Side-chain substitutions in a nanobody against a MarR family regulator

The target was a MarR family DNA-binding transcriptional regulator from Actinomycetes.

Target sequence: MVDVDPLTSEEQAVWRPLTRIITVLPRALDDQFVNDTGVSMTDYTVLVSLSEAPGGWLRLTDLAKVTALSLSRISRVVDGLVKRGLVGKSRCPSDRRAANATLTELGHRKLVAAYPGHLARVRAYLFDHLTPGEVAAAGPILARLAAALEPPEPNGAERMAPVPPEPTEESTKASTKAES

Starting nanobody, numbered sequentially along the chain: EVQLVESGGGVVQPGRSLRLSCAASGFTLRLYEMHWVRQAPGKGLEWIGNISFIGKTSYNPSLKSLVTISRDDSTNTLYLQMNSLRAEDTAIYYCARFPYAVPDDDDYDGYDDYWGKGTLVTVSS

In silico complex, binder last:
């Protein structure tokens, strides 16, 4: 058994505030967020993850990886979002054995409505207390620490947009609702 | 009325860079996932990349080192920066907004694809 050196006072000065942030911040964000938006932070995280994937969809296994939630937990969260019409479930067109979670228009509108309030809280809790120089210094440090904790990124294929453009329409400079 | 208008195309020498613009009207561009797509003469459509609502970009792996997508929220404009242009980059370049999945809602106008008419880029000496 190898002896482990204690943290130095400088290391403790980082560690103690970090553990308090890890404990307090998620609850602080979640409590006010649910009241303002009607969705939990877990729901919001799923919606954000889908919105960041090209075409607004991910396989459930990849969604579990990017959210750091178990597959069983993600399945329950997605099912709840499906019942609310915020997410759809479908089979992948290129791999019919994979189940996909897909952001709906209603889910997108919910995310758009919730985002400004979330951003304001992130600013109030973190960035309003930091200078631009402190933010610039912290970013690389935190990214390195986060990478060391994360599992490898999903082995997802680079995904193309789910719908190619209509190559034959010349009627306007910008496509509008074509017609019903 | 949703409109997308591309500009910045033209004839350019190989090895040069070019920035295309896509002016959006009738909606707030940054609230939507926006895409660039191109079509070379006699070929199919090729997806270039997108920028998500939050600002994350994703690219076609074959083009990733050559292109950059950005937007300017104050002018409601999407950009495509292309570097080290080659003859095979000759194409009509489109910006587009694609609908999200909404199988049960027939009345929402945002279900339509929206495309610009495109801007032609010709790479030749």
């Amino acid at each position: 058994m190898v002896d482990v050196d204690p943290l130095t006072s400088e290391e403790q000065a980082v560690w103690r505030p970090l553990t308090r942030i890890i404990t307090v911040l998620p609850r602080a964000l979640d409590d006010q967020f649910v009241n303002d938006t009607g969705v939990s932070m877990t729901d919001y995280t799923v919606l954000v993850s889908l919105s960041e994937a090209p075409g607004g969809w991910l396989r459930l296994t990849d969604l579990a990886k990017v959210t750091a939630l178990s597959l069983s937990r993600i399945s329950r969260v997605v099912d709840g979002l499906v019942k609310r019409g915020l997410v759809g479930k479908s089979r992948c067109p290129s791999d019919r054995r994979a189940a996909n979670a897909t952001l709906t228009e209603l889910g997108h509108r919910k995310l758009v409505a919730a985002y400004p309030g979330h951003l304001a809280r992130v600013r109030a809790y973190l960035f309003d207390h930091l200078t631009p120089g402190e933010v610039a210094a912290a970013g690389p440090i935190l990214a390195r620490l986060a990478a060391a904790l994360e599992p490898p990124e999903p082995n997802g294929a680079e995904r193309m947009a789910p719908v190619p453009p209509e190559p034959t329409e010349e009627s306007t400079k910008a496509s509008t609702k074509a017609e019903s | 009325e949703v409109q997308l208008v591309e500009s910045g195309g033209g004839v350019v020498q190989p090895g040069r860079s070019l920035r295309l613009s896509c002016a959006a009207s009738g909606f707030t561009l940054r609230l939507y996932e926006m895409h660039w797509v191109r079509q070379a003469p006699g070929k199919g459509l090729e997806w270039i990349g997108n920028i998500s609502f939050i600002g994350k970009t994703s690219y076609n792996p074959s083009l990733k080192s050559l292109v950059t997508i950005s937007r300017d929220d104050s002018t409601n404009t999407l950009y495509l920066q292309m570097n080290s242009l080659r003859a095979e980059d000759t194409a009509i370049y489109y910006c587009a907004r694609f609908p999200y999945a909404v199988p049960d809602d027939d009345d929402y106008d945002g279900y339509d694809d929206y495309w610009g008419k495109g801007t032609l880029v010709t790479v030749s000496s």

Every structure here, and every gain, loss or lack of change, was computed rather than measured.

The first candidate carried Tyr100Leu in CDR3. In the parent, meaning the best design so far, this tyrosine lay against the target's Leu103, Thr104, Glu105 and His108. The substitution appeared severely detrimental to predicted binding. No reliable bound arrangement emerged, which suggests that leucine could not cover the surface spanned by the broad aromatic ring.

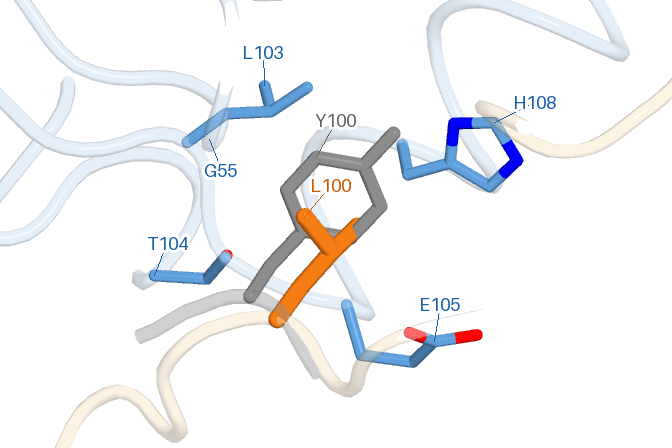
Tyr100Leu, with the old side chain in gray, the new one in orange, and target residues Gly55, Leu103, Thr104, Glu105 and His108 in blue. Here and below, any dashes link polar atoms that lie close in one sampled model; the text counts only contacts that most of the models share.

Next came Glu33Val + Tyr114Trp. Glu33, in CDR1, touched target Pro54 and hydrogen-bonded to the backbone of Gly55, while Tyr114, in CDR3, rested on target Lys177. With both substitutions made, recognition was expected to deteriorate. The nanobody could not be placed with confidence. Valine's side chain cannot hydrogen-bond, but the bulkier tryptophan may equally have been responsible.

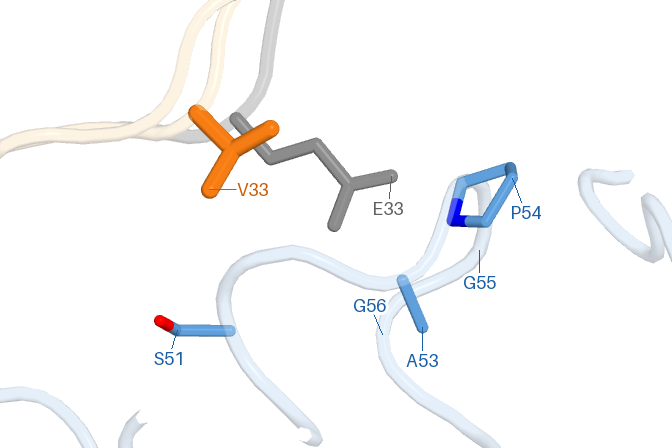
Glu33Val beside target Ser51, Ala53, Pro54, Gly55 and Gly56.

Asp109Leu changed a CDR3 residue that had no lasting contact with the target. Against the parent, it was predicted to leave binding about the same, and it was not kept. Leucine found no steady partner either, and the loss of a contact between binder Ile54 and target Glu52 seemed to cost little.

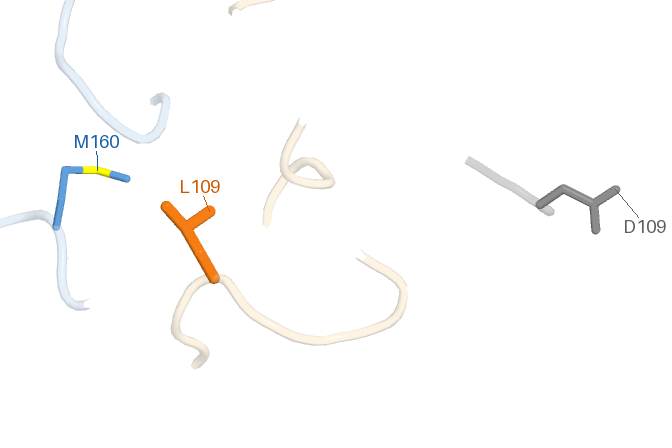
Asp109Leu with target Met160, the parent laid onto the new pose.

Phe53Asp took us to CDR2, where the phenylalanine sat against Leu111, Val112 and Tyr115 on a target helix. In the prediction, it appeared highly damaging to binding. No convincing complex formed, probably because a short, charged side chain is costly to bury against a hydrophobic patch and covers much less of it.

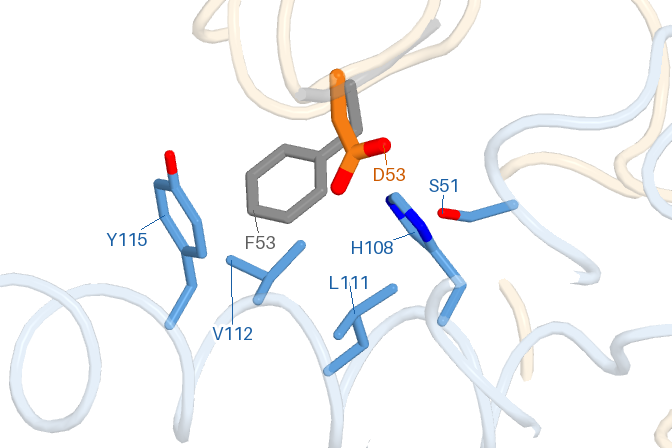
Phe53Asp laid onto the parent's pose, near target His108, Leu111, Val112 and Tyr115.

Lys56Glu + Tyr111Trp altered a CDR2 lysine that leaned on target Glu52 and a CDR3 tyrosine with no steady partner. With this pair in place, modelled recognition fell sharply. The binding position became uncertain. Repulsion between the new glutamate and target Glu52 is a plausible cause, although neither substitution was tested alone.

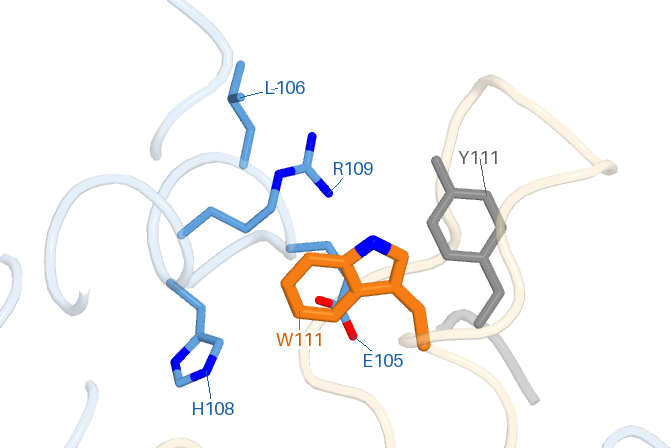
Tyr111Trp laid onto the parent's pose, with target Glu105, Leu106, His108 and Arg109.

Ser58Glu replaced a small CDR2 residue that rested against target Pro54. It was predicted to make a far poorer binder than the parent. There was no dependable structure to inspect, but glutamate may have been too long for the site, and it would bring negative charge toward target Glu52.

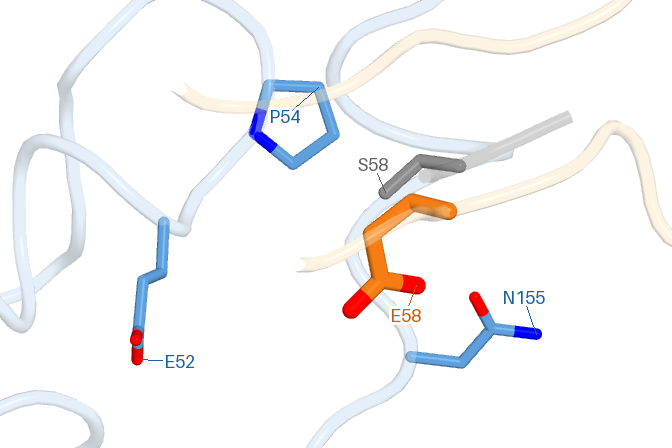
Ser58Glu with target Glu52, Pro54 and Asn155.

Asp109Tyr returned to the CDR3 aspartate that lacked a stable contact. It appeared inconsequential for predicted binding, and the parent stayed. Like leucine, tyrosine failed to engage the target, so this position probably lay outside the working interface.

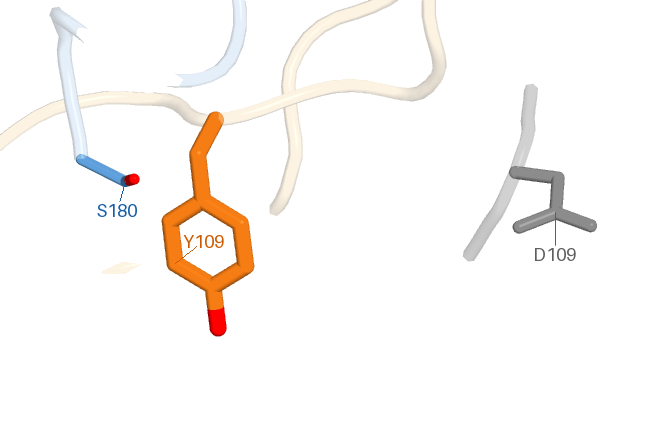
Asp109Tyr with target Ser180, the parent laid onto the new pose.

Then came Glu33Asn + Asp112Phe. Glu33 held the target loop at Pro54 and Gly55, whereas Asp112, in CDR3, only grazed target Lys177. With both changed, recognition was expected to continue much as before, and the pair was set aside.

The nanobody nevertheless shifted. Asn33 hydrogen-bonded to the backbone of target Ala53 and Pro54, and binder His35 both touched Pro54 and bonded to its backbone. Binder Phe112 and Trp47 met target Pro162. The new contacts may simply have compensated for those given up.

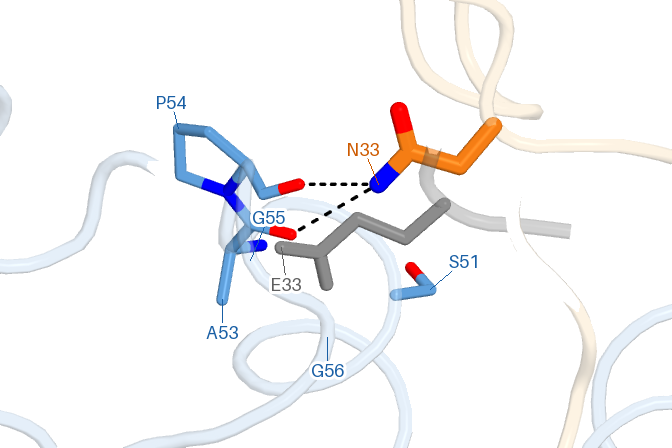
Glu33Asn beside target Ser51, Ala53, Pro54, Gly55 and Gly56.

Tyr32Phe + Val102Gly removed the hydroxyl from a CDR1 tyrosine lying on target His108, and the side chain from a CDR3 valine with no regular target contact. Against the parent, the predicted result was a poorer binder. It had no well-defined placement. The hydroxyl may have mattered, or glycine may have loosened CDR3, and this candidate could not separate the two.

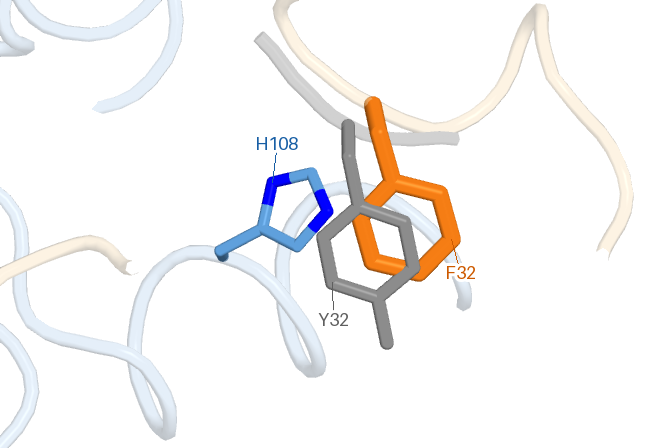
Tyr32Phe next to target His108.

Ser58Leu put a hydrophobic residue in place of the serine on target Pro54. It appeared strongly detrimental to modelled binding. No trustworthy complex was found. Since both leucine and glutamate fared badly here, charge alone was an unlikely explanation, and size or shape probably mattered.

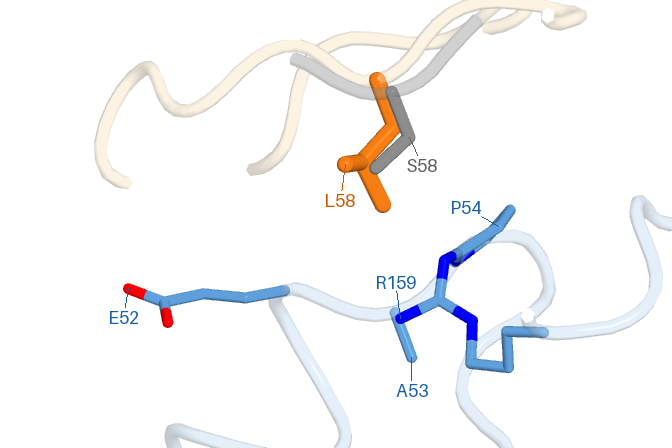
Ser58Leu with target Glu52, Ala53, Pro54 and Arg159.

Ser52Asn enlarged a CDR2 residue that just brushed target Ser51. With it made, recognition was predicted to stay about level, so the serine remained. Asn52 hydrogen-bonded to the backbone of target Ser51 and the pose moved, with binder Trp47 gaining target Pro162 and binder Ile54 losing target Glu52. The new bond perhaps only repaid the cost of taking an amide out of water.

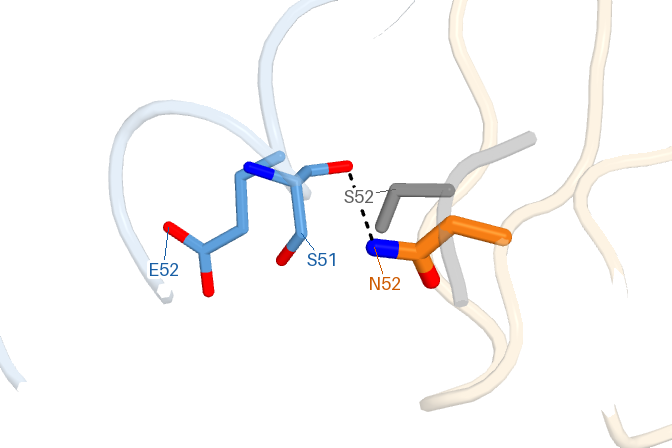
Ser52Asn beside target Ser51 and Glu52.

Asn50Leu changed another CDR2 residue resting on target Pro54. It was predicted to leave the nanobody a much poorer binder than its parent. The candidate settled into no clear position. Leucine is close to asparagine in size, so this site may depend on the amide's polarity or flat shape.

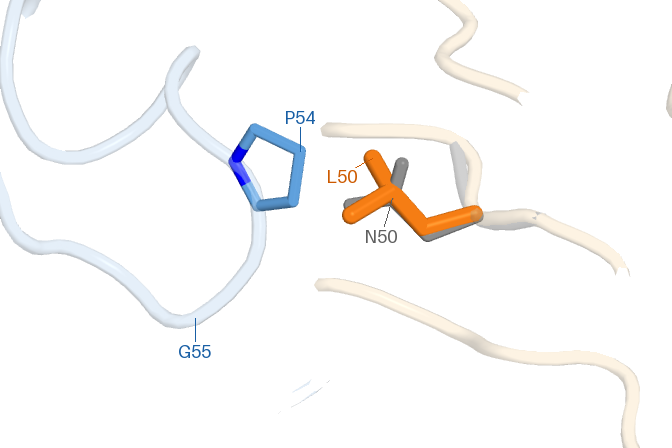
Asn50Leu laid onto the parent's pose, beside target Pro54 and Gly55.

Ser58Asn again replaced the serine that touched target Pro54. It appeared beneficial to predicted binding, and this candidate became the parent. Asn58 kept the proline contact and added a hydrogen bond to the backbone of target Glu52, while binder Ile54 lost its contact with that glutamate. A compact amide can donate a hydrogen bond, as the side chains of leucine and charged glutamate cannot, which may explain why it suited a site where they did not.

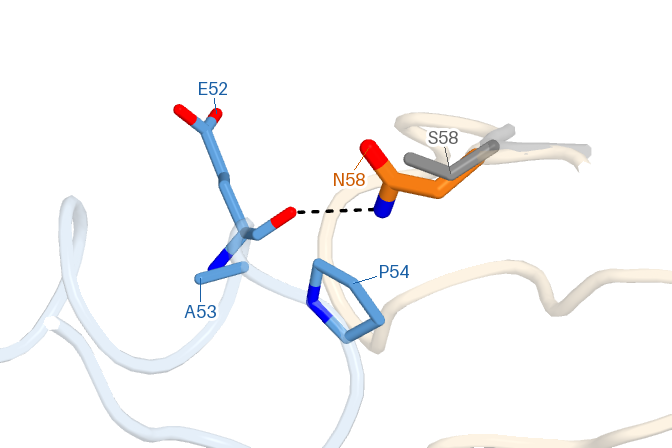
Ser58Asn with target Glu52, Ala53 and Pro54.

On that parent, Ser52Ala removed the hydroxyl from a serine in glancing contact with target Ser51 and Glu52. Recognition was expected to improve, and the substitution was carried forward. Alanine touched the same residues just as lightly, so the contacts did not explain the gain. Given the neutral result with asparagine, a polar group may have offered no net advantage here.

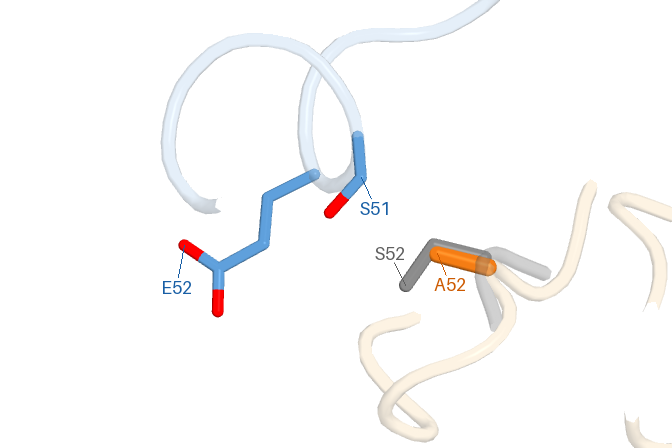
Ser52Ala beside target Ser51 and Glu52.

Pro99Lys exchanged a CDR3 proline that scarcely reached target Glu105. It was predicted to make a better binder than the parent, and it too was kept. Lysine made only the same faint contact, while the pose shifted and binder Ala101 lost its backbone hydrogen bond to target Leu103. No salt bridge appeared, so the cause was unclear, though longer-range attraction to Glu105 or a freer loop backbone could have contributed.

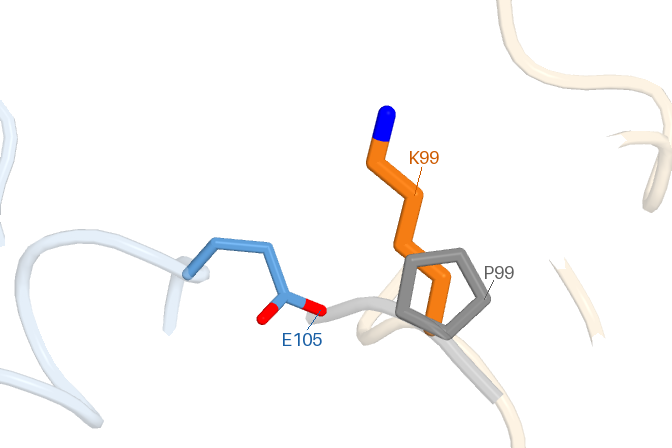
Pro99Lys near target Glu105.

Ala101Pro + Asp112Phe changed two CDR3 residues. By now Ala101 only skimmed target Thr102, and Asp112 had no persistent contact. Together the substitutions appeared favorable for modelled binding, and the candidate became the parent.

In a shifted pose, Pro101 pressed against target Thr102 and shared a backbone hydrogen bond with Glu105, while Phe112 lay on target Pro165 and Pro167. Binder Phe98 and Tyr108 gained target Gly55 and Gly88 respectively, and binder Trp47 let go of target Ala161. Proline may have stiffened the loop, and aromatic rings pair well with prolines. Neither substitution could take the credit alone, however, and Asp112Phe had earlier been part of a neutral pair.

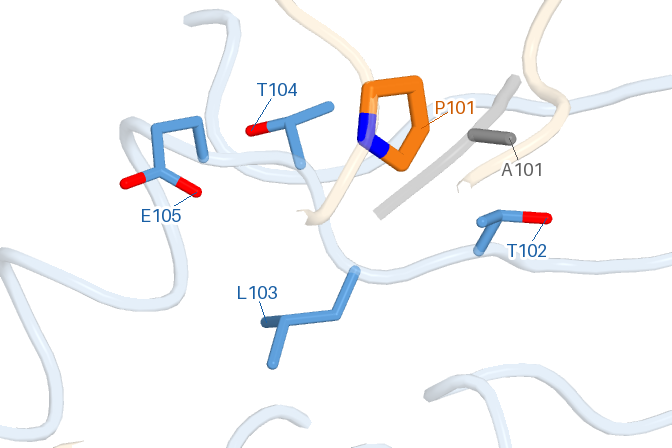
Ala101Pro with target Thr102, Leu103, Thr104 and Glu105, the previous parent laid onto the new pose.

Tyr100Ser + Pro101Thr introduced two small polar residues. Tyr100 lay across target Gly56, Leu103, Thr104, Glu105 and His108, with a backbone hydrogen bond to Glu105, and Pro101 engaged target Thr102 and Glu105. With both replaced, recognition was predicted to decline, and the parent was retained. The pose moved, Ser100 touched only target Thr104 and Glu105, and Thr101 kept its backbone bond but lost target Thr102. The smaller contact surface was the likely cause, in keeping with Tyr100Leu, though either substitution could have contributed.

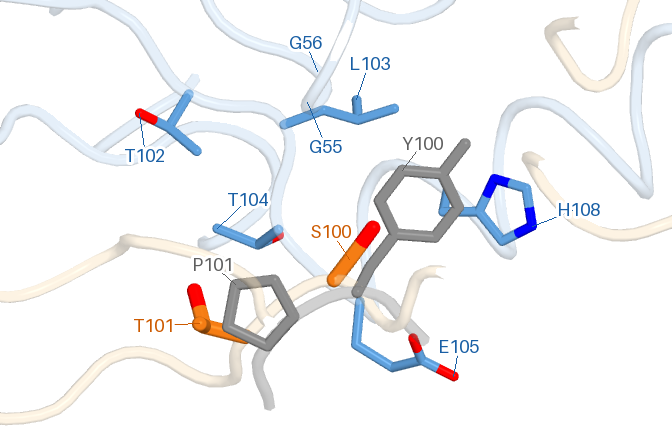
Tyr100Ser + Pro101Thr with target residues including Gly56, Thr102, Leu103, Thr104, Glu105 and His108.

The best design overall therefore carried Ser52Ala + Ser58Asn + Pro99Lys + Ala101Pro + Asp112Phe. It was predicted to bind far better than the starting nanobody, and its interface was modelled with confidence.

Final sequence: EVQLVESGGGVVQPGRSLRLSCAASGFTLRLYEMHWVRQAPGKGLEWIGNIAFIGKTNYNPSLKSLVTISRDDSTNTLYLQMNSLRAEDTAIYYCARFKYPVPDDDDYDGYFDYWGKGTLVTVSS

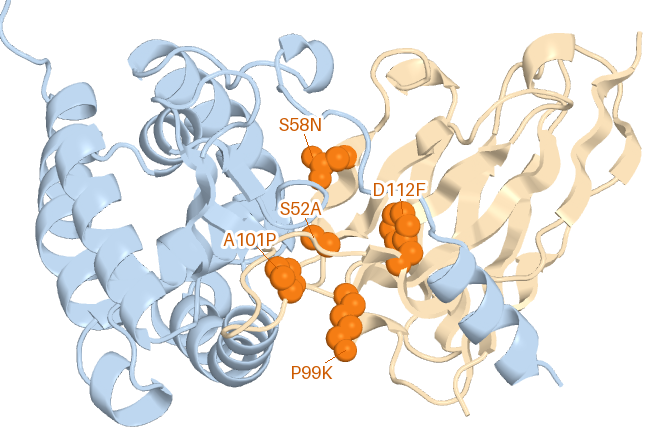
The whole final complex, with the target in pale blue, the binder in pale orange, and side chains that differ from the start as orange spheres.

So what does this target want from a binder? The predictions favor two aromatic anchors: Phe53 on the target's helical patch of Leu111, Val112 and Tyr115, and Tyr100 across target Leu103, Thr104, Glu105 and His108. Around the target's Pro54 loop they favor polar side chains, with compact asparagines at binder positions 50 and 58 and probably a hydrogen-bonding residue at 33. They also favor alanine at binder position 52 and lysine at 99, for less evident reasons, and Pro101 together with Phe112, which meet the target's Thr102 and its proline-rich stretch respectively.

In the binder, the predictions argue against aspartate at 53, leucine at 50, 58 or 100, and glutamate at 58. Valine at 33, glutamate at 56 and glycine at 102 are suspect, although each was seen only in a pair. Adding hydrophobic bulk at 109, which never steadily engaged the target, is expected to gain nothing.